Mutating a nanobody against a DUF2190 domain-containing protein

The surface this nanobody covers is made mostly of strands, with a few loop residues alongside, and it mixes hydrophobic side chains with polar and charged ones. It belongs to a DUF2190 domain-containing protein from Bacillota, and the sequence here may be just one domain of it.

Target: MNISLNGYGTGYVTLEAAEGLTEGVLAKISANHTAAAAGDGEAFIGPVLSVRDGLALCQLSGICTVAYTGGAPTLGYDMLAADASGGIKTTEAGGRTVLVTAVDSTAMTAEILL

Starting nanobody (VHH): QVQLQESGGGLVQAGGSLRLSCATSTHLSSLYKVAWFRQAPGKEREFVAVLYWQPGITDYANSVKNRFTISRDNAKNTVYLQMNSLKPEDTAVYYCAALTYFASSKTVGNYNNWGQGTQVTVSS

Co-folded model of the target and the binder:
């Protein structure tokens, strides 16, 4: 299930971008007001949608569809962490519990609510 | 599987303009993003422009910034690339590509939904 385009469930924040941060990765907070790429096995705040002039636009809430590695996430609540490739994986500790609304095991993607 | 069809390519003199179209087989709202890439003879495909469905962000390669504009018509399930101030180095096959999940926009390997391409030739 995808949320339609508008402001109804999707929240964004602009953070300072840590050195080397690019769009297309999941972010973490690395210092006050600063986003960095979430590392393999780490909790994430959400997708980095753009990085421009040292500022990162990050999605904090709403539906997103992300690639996963390893075992498929469980529908319902599951604990997820960033993987090594810019997507997610399931984890037993150190991650973030999110609502998983769909899994496509052919595409290896999951729809999650942040 | 998303089907993509480019059109609008052709021969144009340097300094001229063309508008490319990418018709998609599905609502644009079901695509995370649509991007344009191009491939000149003997070169790798390179990123040109991207449009995120939500929140409608656009981004461009430095070589086309301020000359090209990506836009959309949701009613027609179509994404456009308006190319102004064309240069001979813009000569290439232009491809549209789509992602249904979050990933880096500029990495060719992330895209597994591609159109067939449309030729743009800019004469000097």
């Amino acid at each position: 299930m995808n949320i339609s385009l508008n402001g109804y469930g999707t929240g964004y924040v602009t953070l300072e971008a840590a050195e080397g941060l690019t769009e297309g990765v999941l972010a973490k907070i690395s210092a006050n007001h600063t986003a960095a790429a979430a590392g393999d096995g780490e909790a994430f705040i959400g997708p980095v949608l753009s990085v421009r002039d040292g500022l990162a636009l990050c999605q904090l809430s709403g539906i997103c569809t992300v690639a996963y590695t390893g075992g498929a996430p469980t529908l319902g609540y599951d604990m997820l962490a960033a993987d090594a490739s810019g997507g997610i994986k399931t984890t037993e500790a150190g991650g973030r519990t999110v609502l998983v609304t769909a899994v496509d095991s052919t595409a290896m993607t999951a729809e999650i609510l942040l | 599987q998303v089907q993509l069809q480019e059109s609008g390519g052709g021969l144009v003199q340097a300094g001229g303009s063309l508008r490319l179209s990418c018709a998609t087989s599905t609502h644009l709202s079901s695509l995370y993003k649509v991007a344009w890439f191009r491939q000149a003879p003997g070169k790798e495909r390179e990123f040109v422009a991207v449009l995120y469905w939500q929140p409608g962000i656009t981004d461009y390669a430095n070589s086309v910034k301020n000359r090209f504009t990506i836009s959309r018509d949701n009613a027609k399930n179509t994404v456009y690339l308006q190319m102004n101030s064309l240069k001979p180095e813009d000569t290439a096959v232009y491809y549209c590509a789509a992602l249904t999940y979050f990933a880096s926009s500029k990495t060719v390997g992330n895209y597994n939904n591609w159109g067939q391409g449309t030729q743009v030739t800019v004469s000097s």

Every structure and every effect on binding below is computed, not measured. Numbering runs sequentially along each chain rather than by an antibody scheme. All mutations are in the nanobody, and each round is compared with the current lead, meaning the best design up to that point.

1. D59V/S105N. D59 in CDR2 has no consistent partner, while S105 in CDR3 hydrogen bonds to target E23 through both backbone and side chain. Predicted affinity is lower, so the starting design stays. V59 rests on target S50, and binder N62 and K65 reach target R52. However, N105 keeps only the backbone bond, binder K33 loses its salt bridge to E23, and binder Y32 leaves target T65. The weakened network around E23 is a plausible cause, though neither mutation is isolated.

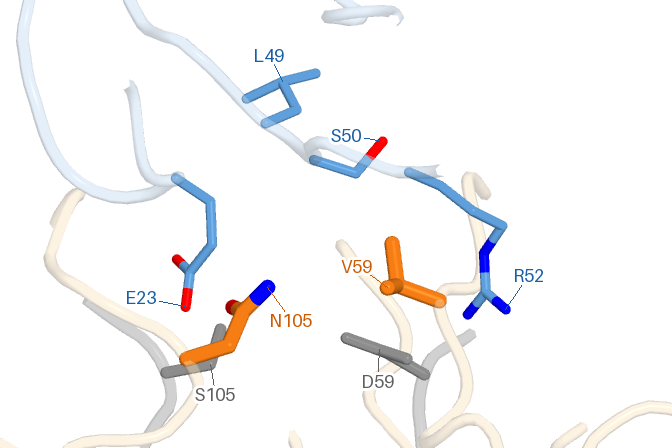
D59V/S105N beside target E23, L49, S50 and R52, with old side chains in gray, new ones in orange and target residues in blue. The close-ups each come from a single predicted structure, whose polar contacts are dashed; a bond that most other predictions lack is treated as absent in the text.

2. Q54N. This CDR2 glutamine lies against target L5. Predicted affinity is essentially unchanged, and Q54 is retained. The shorter asparagine only grazes target G7, T10 and Y12, which suggests that the L5 contact is worth little.

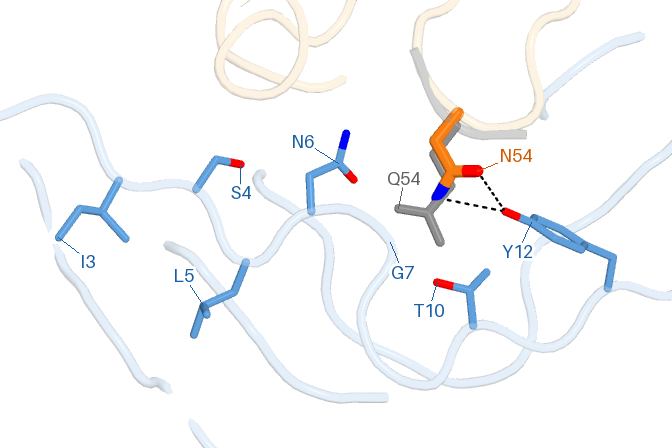
Q54N with target L5, G7, T10 and Y12.

3. Y101V/S105G. In CDR3, Y101 lies across target T65, A67 and T109, and S105 bonds to target E23. The modelled interface deteriorates sharply, and the pair is dropped. The nanobody can no longer be placed reliably, so there are no new contacts to read. Losing the ring, losing the serine hydroxyl or loosening the loop with glycine could each contribute.

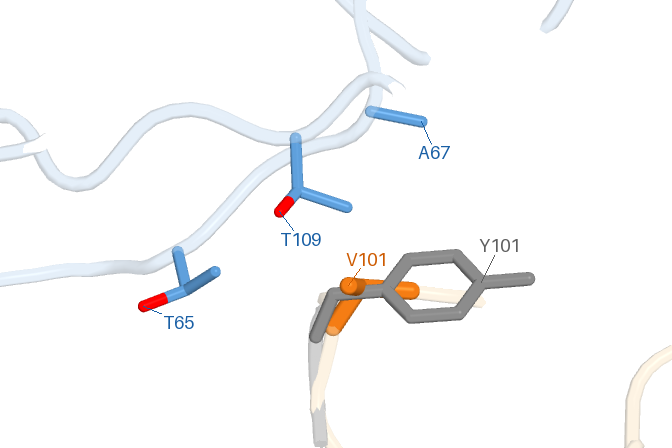
Y101V with target T65, A67 and T109.

4. W53K/P55V. In CDR2, W53 touches target L5 and P55 touches target Y12. The modelled interface holds about level, leaving the current lead as it is. V55 still meets Y12, K53 finds no lasting partner, and binder S104 gains a hydrogen bond to target E23. Again, contact with L5 looks dispensable.

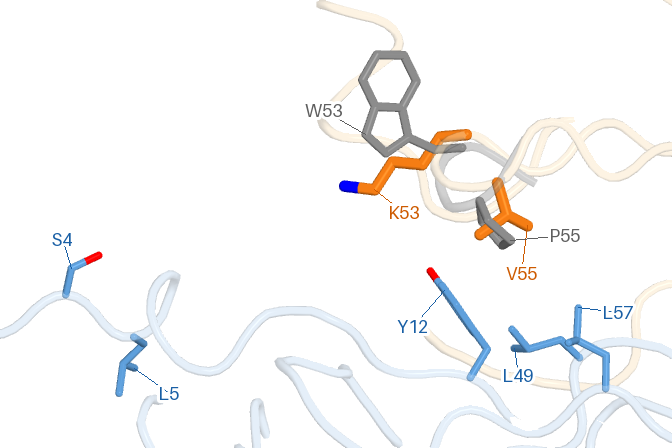
W53K/P55V with target S4, L5, Y12, L49 and L57.

5. S104N. This CDR3 serine only brushes target E23 and G24. Predicted affinity is higher, and the variant becomes the current lead. N104 hydrogen bonds to the backbone of E23, probably because the longer amide spans a gap that serine bridges poorly.

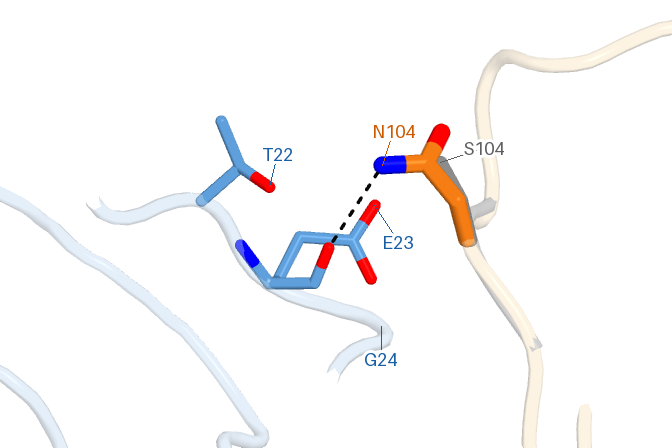
S104N with target T22, E23 and G24.

6. S105F. The serine holds target E23 through its backbone and its hydroxyl. Predicted affinity is much lower, so S105 stays. No dependable binding geometry emerges. Phenylalanine offers a carboxylate no side-chain hydrogen bond and adds considerable bulk. Together with rounds 1 and 3, this suggests that the position needs a small hydroxyl side chain.

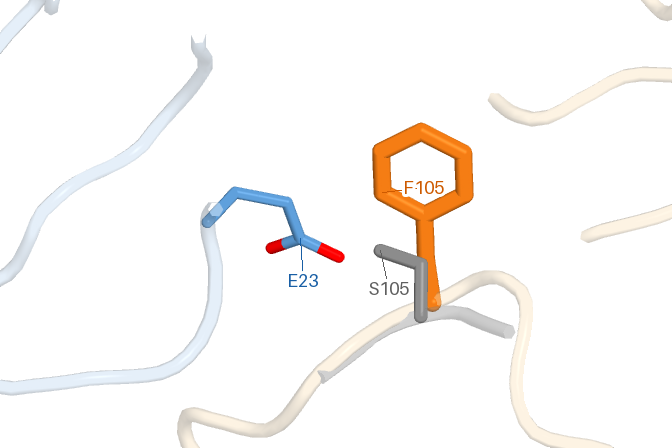
S105F with target E23.

7. S29D/F102L. S29 in CDR1 makes a backbone hydrogen bond to target S4. F102 in CDR3 sits among target G24, V25, P47, V48, L49 and V66, with its backbone bonded to that of target T65. The modelled interface improves, and both mutations join S104N in the current lead. L102 keeps the backbone bond and most of the patch, trading V48 and L49 for target L26. D29 has no stable contact here, and binder Y32 lets go of T65. Leucine may fit this hydrophobic patch more comfortably, but its effect cannot be separated from that of S29D.

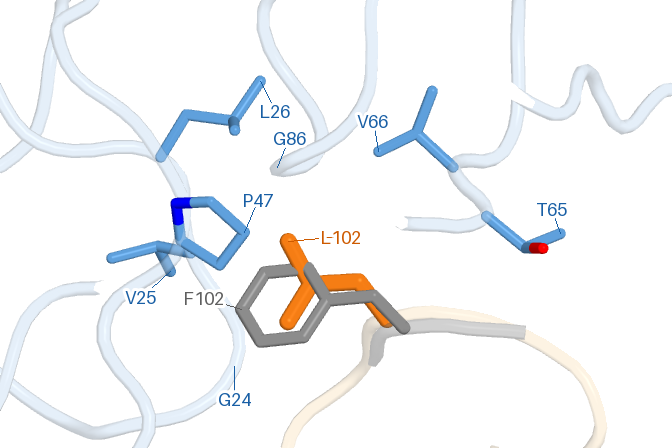
F102L with target G24, V25, L26, P47, T65 and V66.

8. D59Q/K106A. In the current lead, D59 forms a salt bridge with target R52, and K106 in CDR3 skims target E23. A steep deterioration of the modelled interface follows, and neither mutation is kept. The variant has no trustworthy placement on the target. Removing the charge opposite R52 is a reasonable suspect, although K106 might also support its loop or attract E23 from a distance.

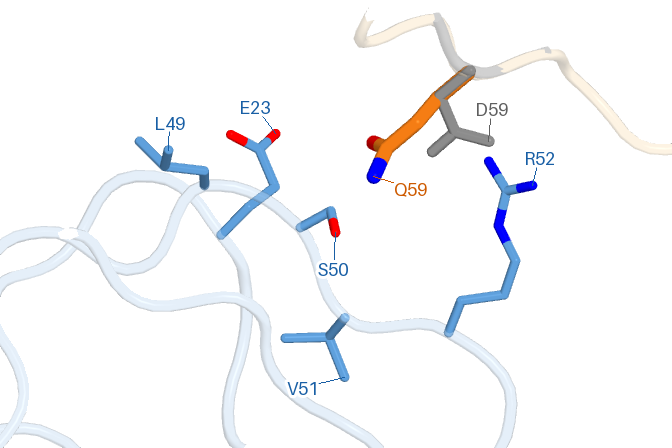
D59Q, laid onto the earlier design's pose, with target E23, L49, S50, V51 and R52.

9. T100I. This CDR3 threonine makes only glancing contact with target T65. Predicted affinity hardly moves, and T100 remains. Isoleucine just reaches T65 and target A107, so its extra hydrophobic surface apparently finds little to bury against.

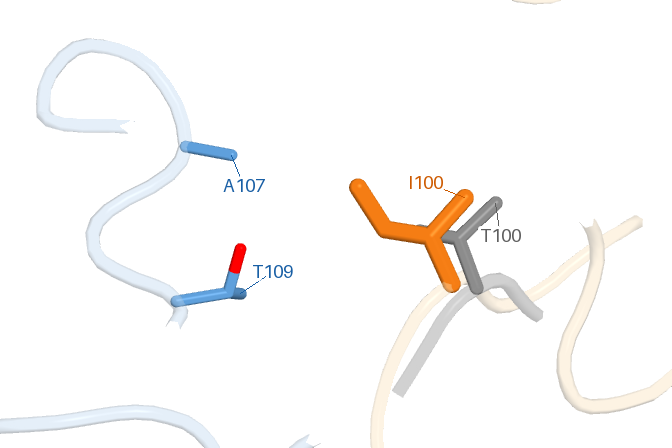
T100I with target A107 and T109.

10. A103F. The alanine, in CDR3, lightly touches target E23 and G24. Predicted affinity is far lower, and the mutation is discarded. The complex is too uncertain for contacts to be assigned. A ring may simply not fit here, since a residue with little contact need not have free space around it.

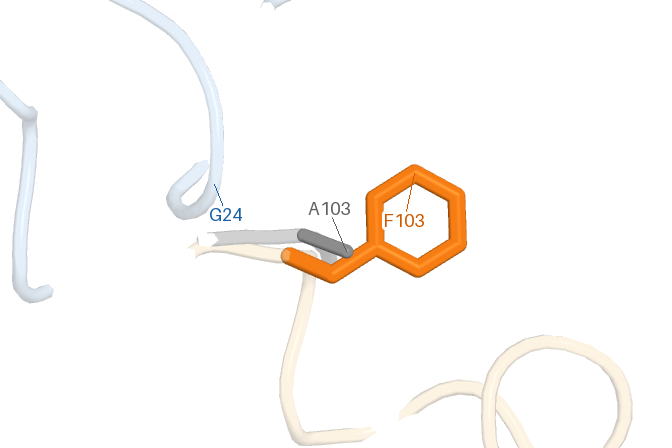
A103F with target G24.

11. Y52L. This CDR2 tyrosine hydrogen bonds to target E23 and to the backbone of target L49, and it also leans on L49. The modelled interface improves, so Y52L is carried into the current lead. Leucine keeps the L49 packing without either hydrogen bond, and binder I57 loses touch with target L57. The contacts alone do not explain the gain. Perhaps a compact aliphatic side chain settles more easily against L49.

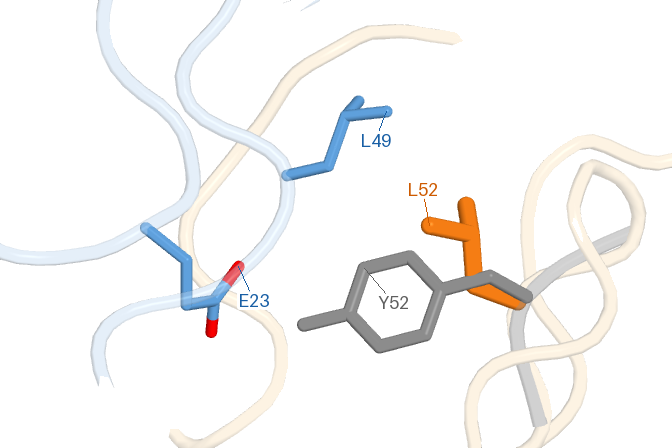
Y52L with target E23 and L49.

12. A103R. The alanine still sits at the edge of target E23 and G24. With arginine, predicted affinity is lower, and A103 stays. R103 brushes those residues and target S85 but forms no salt bridge with E23. Bulk again seems unwelcome, though flexible arginine may escape crowding better than phenylalanine does.

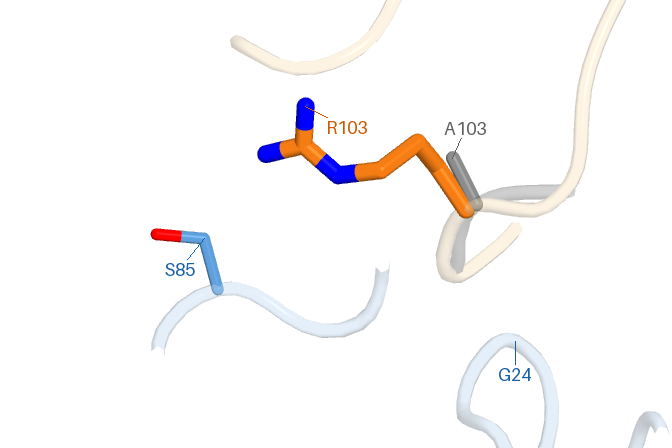
A103R with target G24 and S85.

13. I57S. In the current lead, this CDR2 isoleucine rests against target S50. The modelled interface deteriorates, so I57 is retained. Serine scarcely reaches S50, and binder N104 loses its bond to the target E23 backbone. New contacts from binder K33 to the target L49 backbone and from binder P55 to target L57 do not compensate. Isoleucine may help seat the nanobody so that CDR3 also lines up.

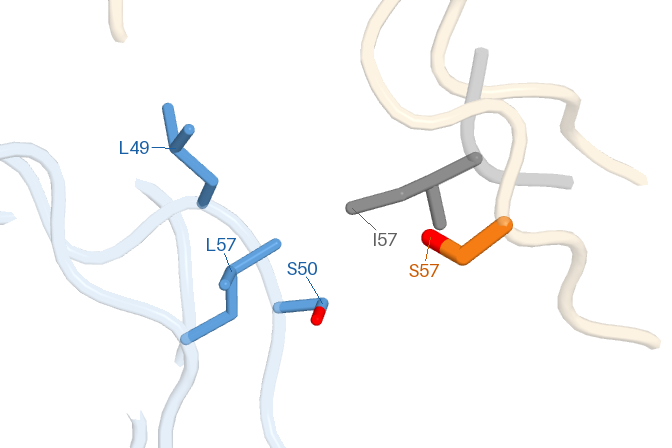
I57S with target L49, S50 and L57.

14. Y101N. The tyrosine covers target T65, A67 and T109. Predicted affinity comes out lower, and the current lead stands. N101 keeps T65 and T109 but misses A67, while neighbouring L102 pulls away from target G24, V25 and L26. Binder Y32 gains contacts with target C64 and T65, evidently not enough. The ring probably both covers its own patch and helps position L102.

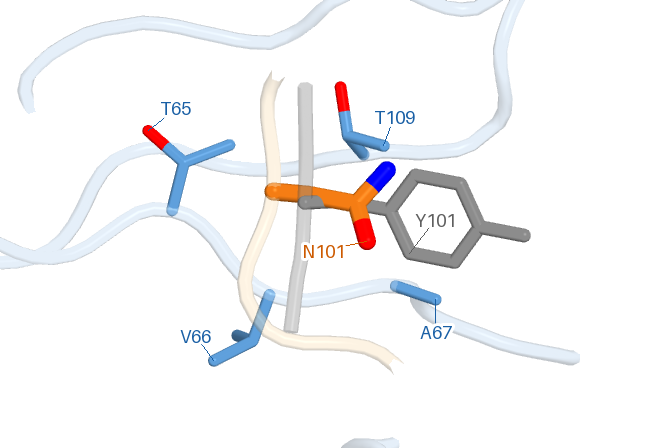
Y101N with target T65, V66, A67 and T109.

15. Y101L. The starting point is again tyrosine on target T65, A67 and T109. The modelled interface deteriorates severely, and Y101 stays. Leucine touches only T65. Binder I57 leaves target S50 and N104 loses its bond to target E23, although binder Y32 picks up target L49. Since leucine fares worse than asparagine, tyrosine's flat shape, reach or polar tip seems to matter more than hydrophobicity alone.

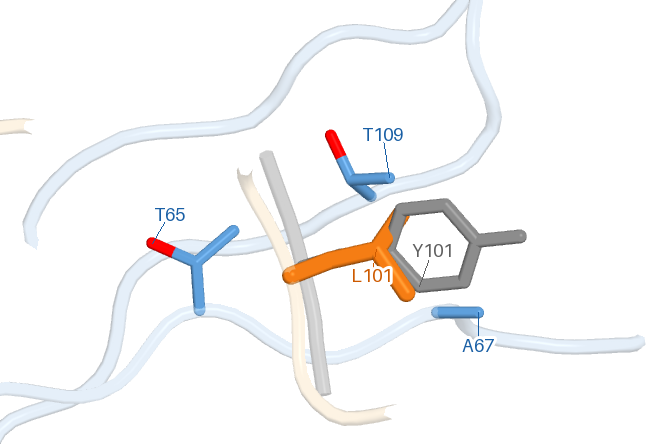
Y101L with target T65, A67 and T109.

16. P55F/A103R. P55 sits on target Y12, and A103 grazes target E23 and G24. Predicted affinity is lower, and the pair is set aside. F55 spreads over target Y12, L49 and Q59, R103 makes only marginal contact, and binder I57 loses target S50. A103R is already unfavourable alone, so the most one can say of P55F is that it does not rescue it.

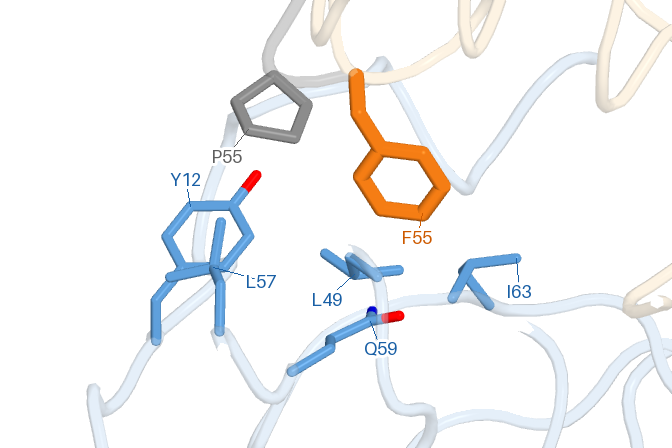
P55F with target Y12, L49, L57, Q59 and I63.

The best design overall is the one from round 11, carrying S29D/Y52L/F102L/S104N. Its predicted affinity is far higher than that of the start, and its interface is modelled with confidence.

Final nanobody: QVQLQESGGGLVQAGGSLRLSCATSTHLDSLYKVAWFRQAPGKEREFVAVLLWQPGITDYANSVKNRFTISRDNAKNTVYLQMNSLKPEDTAVYYCAALTYLANSKTVGNYNNWGQGTQVTVSS

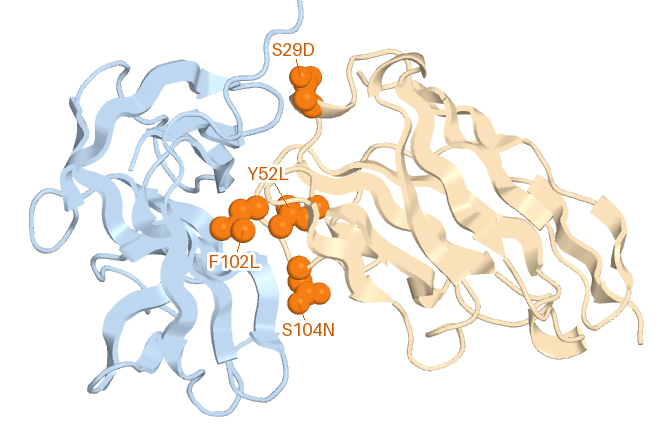
The whole final complex, with the target in pale blue, the nanobody in pale orange and the side chains that differ from the start as orange spheres.

So what does this target want? The predictions favor a CDR3 with tyrosine at 101 across target T65, A67 and T109, and a hydrophobic residue such as leucine at 102 in the patch formed by target G24, V25, L26, P47 and V66, its backbone paired with T65. Around target E23 they favor a polar network: asparagine at 104 for the backbone, serine at 105 for hydrogen bonds, and binder K33 for a salt bridge.

In CDR2, they favor leucine at 52 against target L49, isoleucine at 57 against target S50, and probably aspartate at 59 opposite target R52. Binder positions 53, 54 and 100 tolerate the substitutions tried, as does 55 with valine, but without predicted gain. The things to avoid are bulk at 103, replacing the serine at 105, a small polar residue at 57, and smaller non-aromatic residues at 101.